# ANR family transcriptional regulator: an antibody interface, one mutation at a time

The target is an ANR family transcriptional regulator from *Haemophilus parahaemolyticus*.

Target sequence: MQPLKNFTTLLESPEAYNARVRAVHLEKMAAREEKDKPRRHKLYTEAAELWEKAKALKQCADLMAYCERRKAYCLSTAALASK

Starting antibody Fv, VH and VL, each numbered sequentially along its chain: VH: QVQLQQSDAELVKPGASVKISCKASGYSITFFDIHWVKQKPEQGLEWIGYIYPFDGDTKYNEKFKGKATLTADKSSSTAYMQLNSLTSEDSAVYFCKMDSFGYWGQGTTLTVSS VL: DIVMTQSQKFMSTSLGNRVSVTCKASQNIHPMLAWFQQKPGQSPKTLIYSASKRYSGVPDRFTGSGSGTDFTLTINNVQSEDLAEYFCQQEIQYPWTFGGGTKLEIK

Predicted structure:
Amino acid sequence: MQPLKNFTTLLESPEAYNARVRAVHLEKMAAREEKDKPRRHKLYTEAAELWEKAKALKQCADLMAYCERRKAYCLSTAALASK
Amino acid sequence: QVQLQQSDAELVKPGASVKISCKASGYSITFFDIHWVKQKPEQGLEWIGYIYPFDGDTKYNEKFKGKATLTADKSSSTAYMQLNSLTSEDSAVYFCKMDSFGYWGQGTTLTVSS
Amino acid sequence: DIVMTQSQKFMSTSLGNRVSVTCKASQNIHPMLAWFQQKPGQSPKTLIYSASKRYSGVPDRFTGSGSGTDFTLTINNVQSEDLAEYFCQQEIQYPWTFGGGTKLEIK
């Protein structure tokens, strides 16, 4: 029996991986949206929702903390965009 | 265990270029941004930029545009930082770090000396 | 750019004491503030993220507090292994910026 090749601190389910990758994509789209503030706000809000989904899929502690930080960032930055 | 292993210390002449590597293990390098940070003993820490190895997206601190170029090779799980037109002001320890996580590379000391 | 200021460059204390390291941001960054520990010759180690949350494996004698622009790292019951430099970082916007650091000495 071979030991696990990917190290255990960052194991993700396929569903959690997909939510996280999509959240990152939305964050980067939002960061590039300099002119349309309502769209920038919407993109960060949707990214925050995906970060919460990724966190809720019961990942390891480091990944849960990371998802929580990204959600907080997205919500904070969305609030700034609406001003 | 997540690990970022950086290339060895470099001693180079002014005007040269150097390419520092950061090899990720314990996760797929495509999962997260790799950030680069410069540390000089009496000037503290400066953020250089990031690369997202998934698609090659980069962002640079304006202070380092033209100085630093960030690349990644997904197949070797390695991120790179090239520093151009080196001067003594570029002498520092350079770290890669995995996004906002607590995983830092061990640092690469660059000495630019004639 | 957001300027992060640690007004105390050096602090001395005794084992078992409580010490507080302060960090001020030039604008509201809450909650996107992290604290790092760096021992001589080593890479930085994350202690606190999101202003007040301890990173995995960090002893609970390290606590982060503050909001808006004013943040504090408190070390209770200082141990000899806490001899290090401590600095803050904002993560609300690029470029990420760091405080100048506070070196803690143990008498």

Every structure here is a computed model, and every shift in binding is a prediction, not a measurement.

## Heavy-chain F31Y

We began in CDR-H1, where heavy-chain F31 packed on target Y17 and R20, while its backbone hydrogen-bonded to R20. The mutation to tyrosine kept the aromatic ring and added a hydroxyl.

Predicted binding was essentially unchanged, so the starting design remained the baseline. Y31 kept all of those contacts. The hydroxyl probably found nothing new to do, leaving one aromatic ring much like the other.

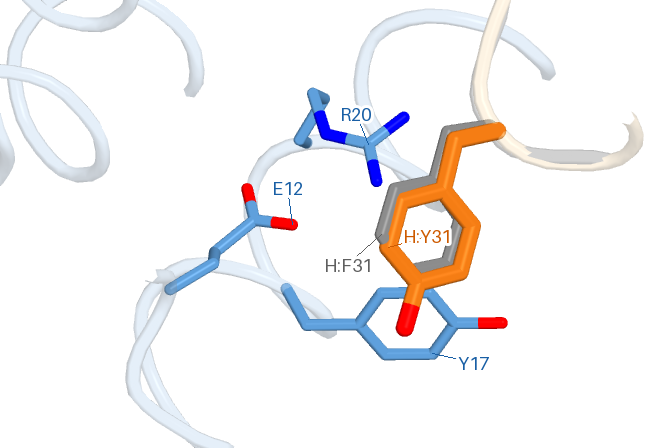
Close-up of heavy-chain F31Y, old side chain gray and new one orange, with target residues E12, Y17 and R20 in blue. In every panel, a dashed line is a polar contact in that particular model; the description keeps to bonds found in a majority of the models.

## Heavy-chain M98R

Next came CDR-H3. Heavy-chain M98 packed on target L10, a contact between two greasy side chains. The mutation put a long, positively charged arginine there.

The variant ranked worse, and the baseline stayed put. R98 had no steady target contact, and heavy-chain V2 also came away from L10. New contacts did form elsewhere, including a salt bridge between heavy-chain D99 and target R69, but they did not make up the difference. A charged side chain is probably a poor replacement for a greasy one beside a leucine.

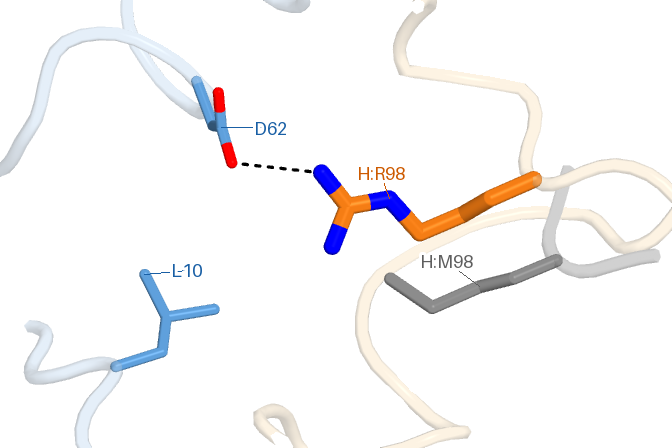
Close-up of heavy-chain M98R, with target residues L10 and D62.

## Light-chain S56A

Light-chain S56, in CDR-L2, sat at the edge of the interface, with only a marginal touch on target D62. Alanine removed its hydroxyl.

Predicted affinity held level, and the baseline carried on as before. A56 made the same slight contact with D62. The serine hydroxyl had no hydrogen bond to the target in this model, so there was probably little to lose.

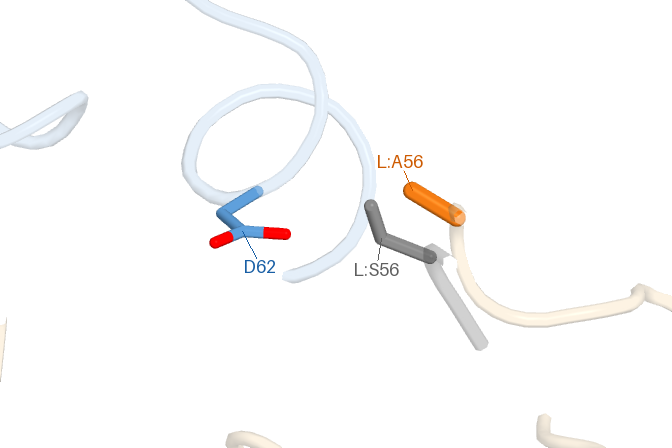
Close-up of light-chain S56A, with target residue D62.

## Heavy-chain D99S

Back in CDR-H3, heavy-chain D99 hydrogen-bonded to target Y66 and packed against it. Serine is smaller and carries no charge.

This step, too, left predicted binding about where it was, and the baseline was kept. S99 still packed on Y66, and its backbone picked up a hydrogen bond to R69. The modelled pose shifted, though: heavy-chain V2 and M98 both left L10, while heavy-chain F54 settled on V21. Gains and losses may simply have offset each other.

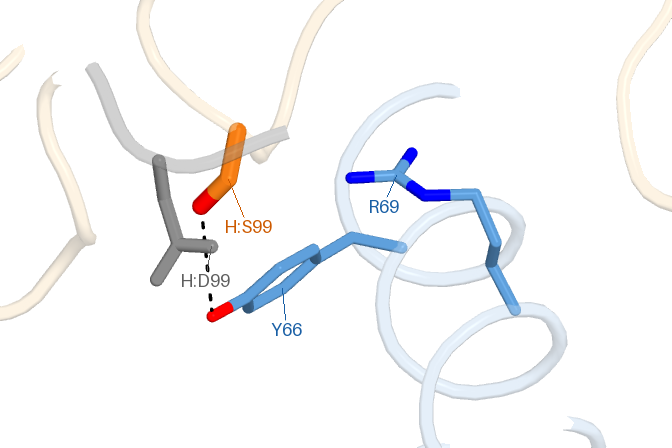
Close-up of heavy-chain D99S, with target residues Y66 and R69.

## Light-chain Y55F

Light-chain Y55, in CDR-L2, lightly brushed target D62 and R69. The mutation to phenylalanine took away one hydroxyl and left the ring.

The result was a poorer predicted binder, and the baseline did not move. The variant's placement could not be modelled with confidence, so contacts cannot explain the drop. Since only the hydroxyl changed, its polarity beside two charged target residues is the likeliest thing missed.

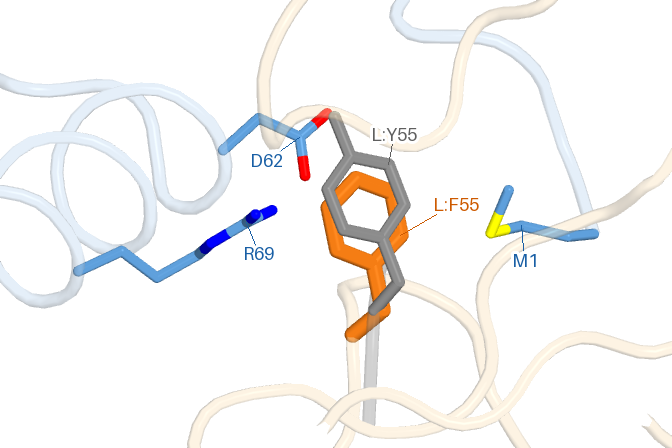
Close-up of light-chain Y55F, with target residues M1, D62 and R69.

## Light-chain S50Q and I92V

This step made two light-chain mutations at once. S50, in CDR-L2, had a marginal contact with target R69, and Q50 is larger but still polar. I92, in CDR-L3, lay lightly against Y73, S76 and T77, and V92 is slightly smaller but still greasy.

Together they were predicted to impair binding, and the baseline was retained. Here again the model gave no reliable placement. With no contacts to compare and neither mutation tried alone, the fall cannot be pinned on one of them.

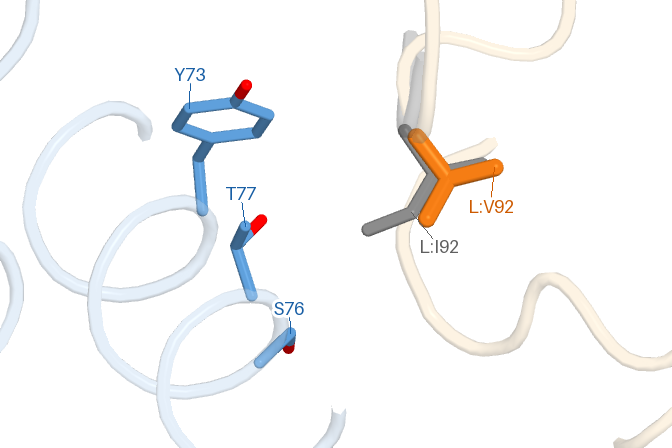
Close-up of light-chain I92V, laid onto the earlier design's pose, with target residues Y73, S76 and T77.

## Heavy-chain Y52F

In CDR-H2, heavy-chain Y52 packed on target V24 and K28. As before, the mutation to phenylalanine removed only a hydroxyl.

Predicted affinity fell, and the baseline stood. F52 still packed on V24 but lost K28. A plausible reading is that the tyrosine's polar end suited the charged lysine better than a bare ring did.

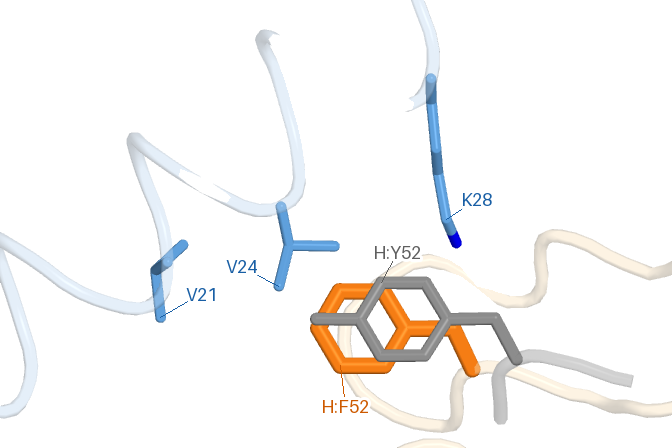
Close-up of heavy-chain Y52F, with target residues V21, V24 and K28.

## Heavy-chain F32Y

Heavy-chain F32, in CDR-H1, packed on target R20, L63 and Y66. Here the mutation ran the other way, adding a hydroxyl to the ring.

Predicted binding improved, and the design with Y32 became the new baseline. Y32 kept the same three contacts, and light-chain S56 now hydrogen-bonded to D62. The added polarity may suit a site that includes R20, but the contacts at position 32 itself show no clear cause.

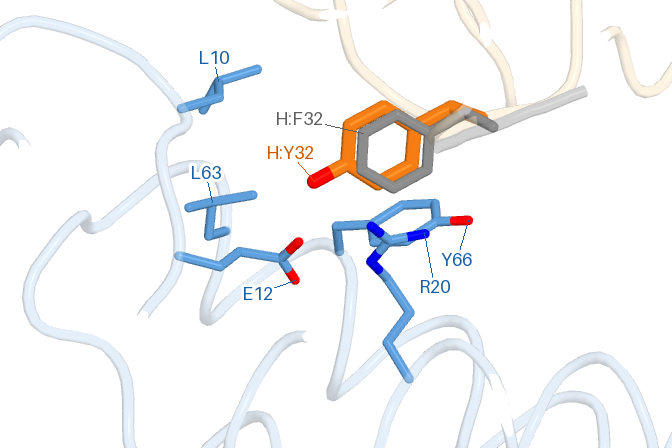
Close-up of heavy-chain F32Y, with target residues L10, E12, R20, L63 and Y66.

## Heavy-chain F31W and D99F

Two heavy-chain mutations came together here. F31 still packed on target Y17 and R20, with its backbone hydrogen bond to R20, and tryptophan is a bulkier aromatic. D99 now had a salt bridge with R70 as well as its hydrogen bond and packing on Y66, and phenylalanine swapped that charge for a greasy ring.

The pair ranked far worse, so the baseline with Y32 was kept. Neither new side chain could be placed reliably. Losing the negative charge near R70 and adding bulk at position 31 are both reasonable suspects, and this step cannot separate them.

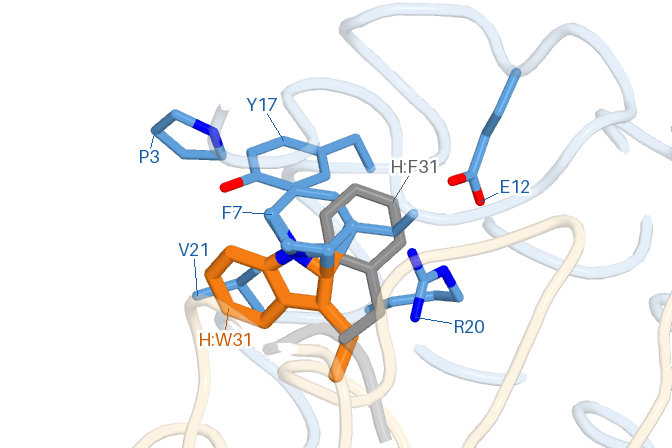
Close-up of heavy-chain F31W, with target residues P3, F7, E12, Y17, R20 and V21.

## Heavy-chain D99E

The same aspartate was then changed alone. Glutamate keeps the negative charge but is one carbon longer than D99, which touched both target Y66 and R70.

The variant was a poorer predicted binder, and the baseline held. E99 kept the salt bridge with R70 but lost Y66. Also gone were the hydrogen bonds from heavy-chain S100's backbone to R69 and from light-chain S56 to D62. Light-chain Y49 gained one to E68, without rescuing the ranking. Charge alone was apparently not enough; the shorter side chain seems to fit better.

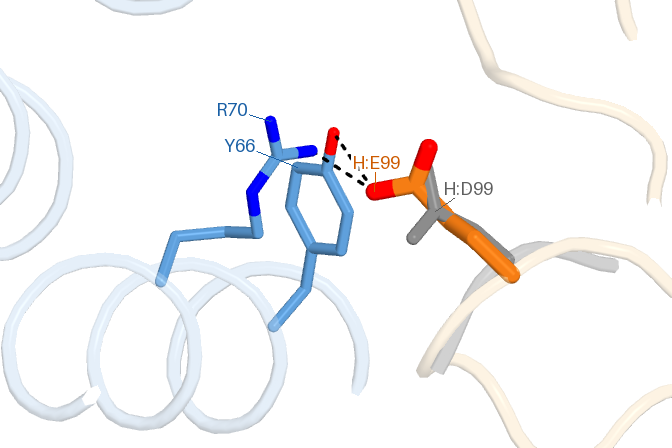
Close-up of heavy-chain D99E, with target residues Y66 and R70.

## Heavy-chain F31R

Position 31 came up again, this time exchanging the phenylalanine that packed on target Y17 and R20 for a long, positively charged arginine.

Predicted binding barely moved, and the baseline was unchanged. R31 formed a salt bridge with E12 and hydrogen-bonded to the backbone of L10, and its own backbone kept the bond to R20. It also lost Y17 and sat close to R20, a like charge. The attraction and the repulsion may roughly have cancelled.

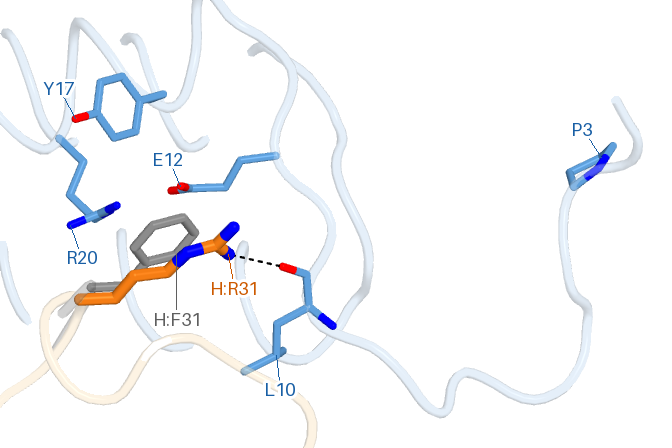
Close-up of heavy-chain F31R, with target residues P3, L10, E12, Y17 and R20.

## Heavy-chain F31G

Glycine went further, removing the F31 side chain altogether, along with its packing on target Y17 and R20.

Even so, the variant ranked about level with the baseline, which was not replaced. G31 kept the backbone hydrogen bond to R20, while heavy-chain Y32 gained a hydrogen bond to R20 and S100 packed on Y66. Those neighbors may have compensated for the missing ring.

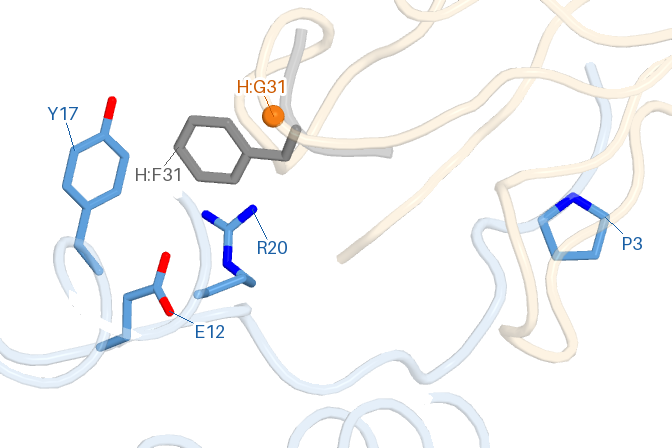
Close-up of heavy-chain F31G, with target residues P3, E12, Y17 and R20.

## Heavy-chain G102D

Heavy-chain G102, in CDR-H3, had no steady contact with the target. The mutation gave it a negatively charged side chain.

Predicted affinity rose, and the design with D102 became the baseline. D102 touched nothing steadily either, and heavy-chain D57 lost its packing on K28, so the contacts do not explain the gain. One possibility is longer-range attraction, since this face of the target is rich in arginine and lysine.

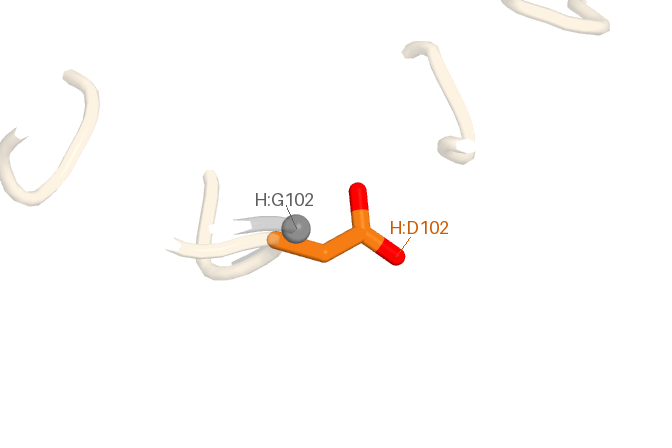
Close-up of heavy-chain G102D, with no target residue close enough to be drawn.

## Heavy-chain D99M and F101E

This step changed two CDR-H3 residues. D99 contacted target Y66 and R70, and methionine is greasy and uncharged. F101 packed on L10, D62, L63 and Y66, and glutamate is negatively charged.

Predicted binding was sharply reduced, and the baseline was left as it was. M99 packed on L63 and Y66, while E101 turned to a salt bridge with R69. The pose shifted, and light-chain S56 lost its bond to D62. The pair removed a charge near R70 and a ring from a largely greasy patch; either loss could matter, and their shares are unknown.

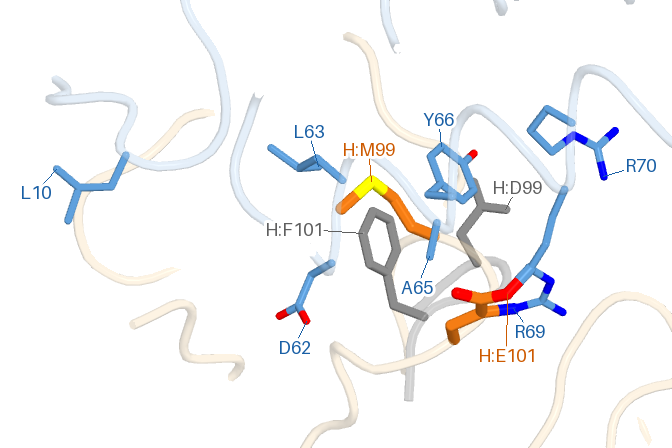
Close-up of heavy-chain F101E and D99M, with target residues L10, D62, L63, A65, Y66, R69 and R70.

## Heavy-chain Y32F and Y103K

The first of this pair returned CDR-H1 position 32 to its original phenylalanine; Y32 was packing on target R20 and Y66. The second replaced CDR-H3 Y103, which hydrogen-bonded to D62, with a positively charged lysine.

The double mutant ranked better and became the baseline. F32 packed on R20, L63 and Y66, while K103 had no steady contact. The pose moved: heavy-chain Y27 now packed on T8 and L11 and hydrogen-bonded to E12, while F31 left R20. That richer role for Y27 may have helped, but the credit cannot be divided between the two mutations.

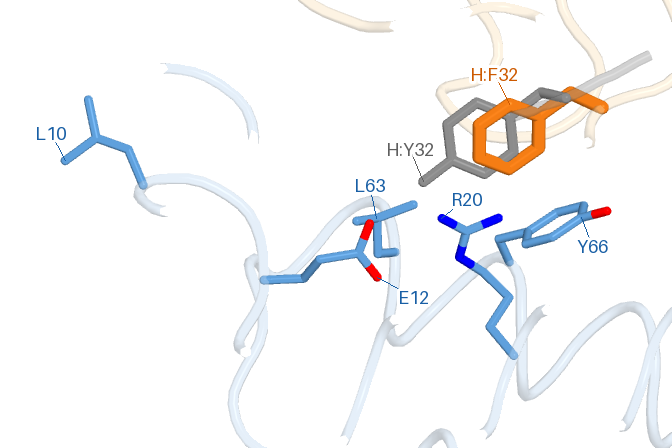
Close-up of heavy-chain Y32F, with target residues L10, E12, R20, L63 and Y66.

## Heavy-chain Y27F and F31Q

In the shifted pose, heavy-chain Y27 packed on target T8 and L11 and hydrogen-bonded to E12 and R20. F31 packed on Y17, V21 and H25. The mutations took the hydroxyl from the first and replaced the second's ring with a polar, uncharged chain.

Together they were predicted to weaken binding, and the baseline survived. F27 touched only F7. Q31 kept Y17 and V21 and regained the backbone bond to R20, but lost H25. The missing polar contacts of Y27 are a likely factor, though the change at 31 may share the blame.

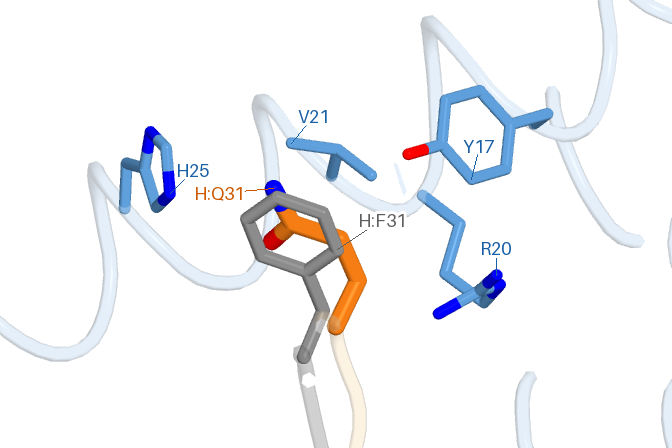
Close-up of heavy-chain F31Q, with target residues Y17, R20, V21 and H25.

## The final design

The best design was therefore the one with heavy-chain G102D and Y103K, with position 32 back to phenylalanine. It was a far better predicted binder than the start.

Final design sequence: VH: QVQLQQSDAELVKPGASVKISCKASGYSITFFDIHWVKQKPEQGLEWIGYIYPFDGDTKYNEKFKGKATLTADKSSSTAYMQLNSLTSEDSAVYFCKMDSFDKWGQGTTLTVSS VL: DIVMTQSQKFMSTSLGNRVSVTCKASQNIHPMLAWFQQKPGQSPKTLIYSASKRYSGVPDRFTGSGSGTDFTLTINNVQSEDLAEYFCQQEIQYPWTFGGGTKLEIK

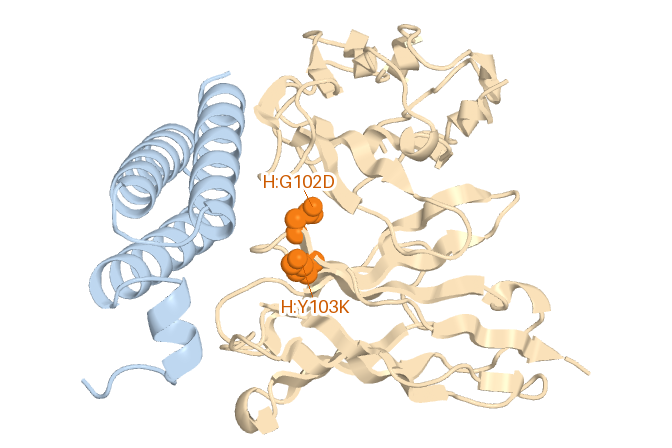
The whole final complex, target pale blue and binder pale orange, with side chains that differ from the start as orange spheres.

## What this target wants from a binder

The predictions favor aromatic side chains in CDR-H1 and CDR-H2. Heavy-chain position 32 wants a ring against target R20, L63 and Y66, and both phenylalanine and tyrosine served. Y52 should keep its hydroxyl, and Y27 probably should too. Position 31 was forgiving in the earlier pose, even of glycine; in the final pose F31 packs on Y17, V21 and H25, and glutamine was tried there only alongside Y27F.

In CDR-H3, aspartate at 99 suits R69, R70 and Y66. Serine was tolerated in the starting design, the longer glutamate was not in a later one, and greasy replacements did badly, though only in pairs. F101 is best left aromatic against L11, D62 and L63, with the same caution about pairing. Avoid arginine at 98. Negative charge at 102 is favored even without contact, while lysine at 103 is supported only together with F32.

On the light chain, keep the hydroxyl of Y55. K53 pairs with target E68 and E91 with R69, matches of opposite charge that look worth preserving, although neither was tested.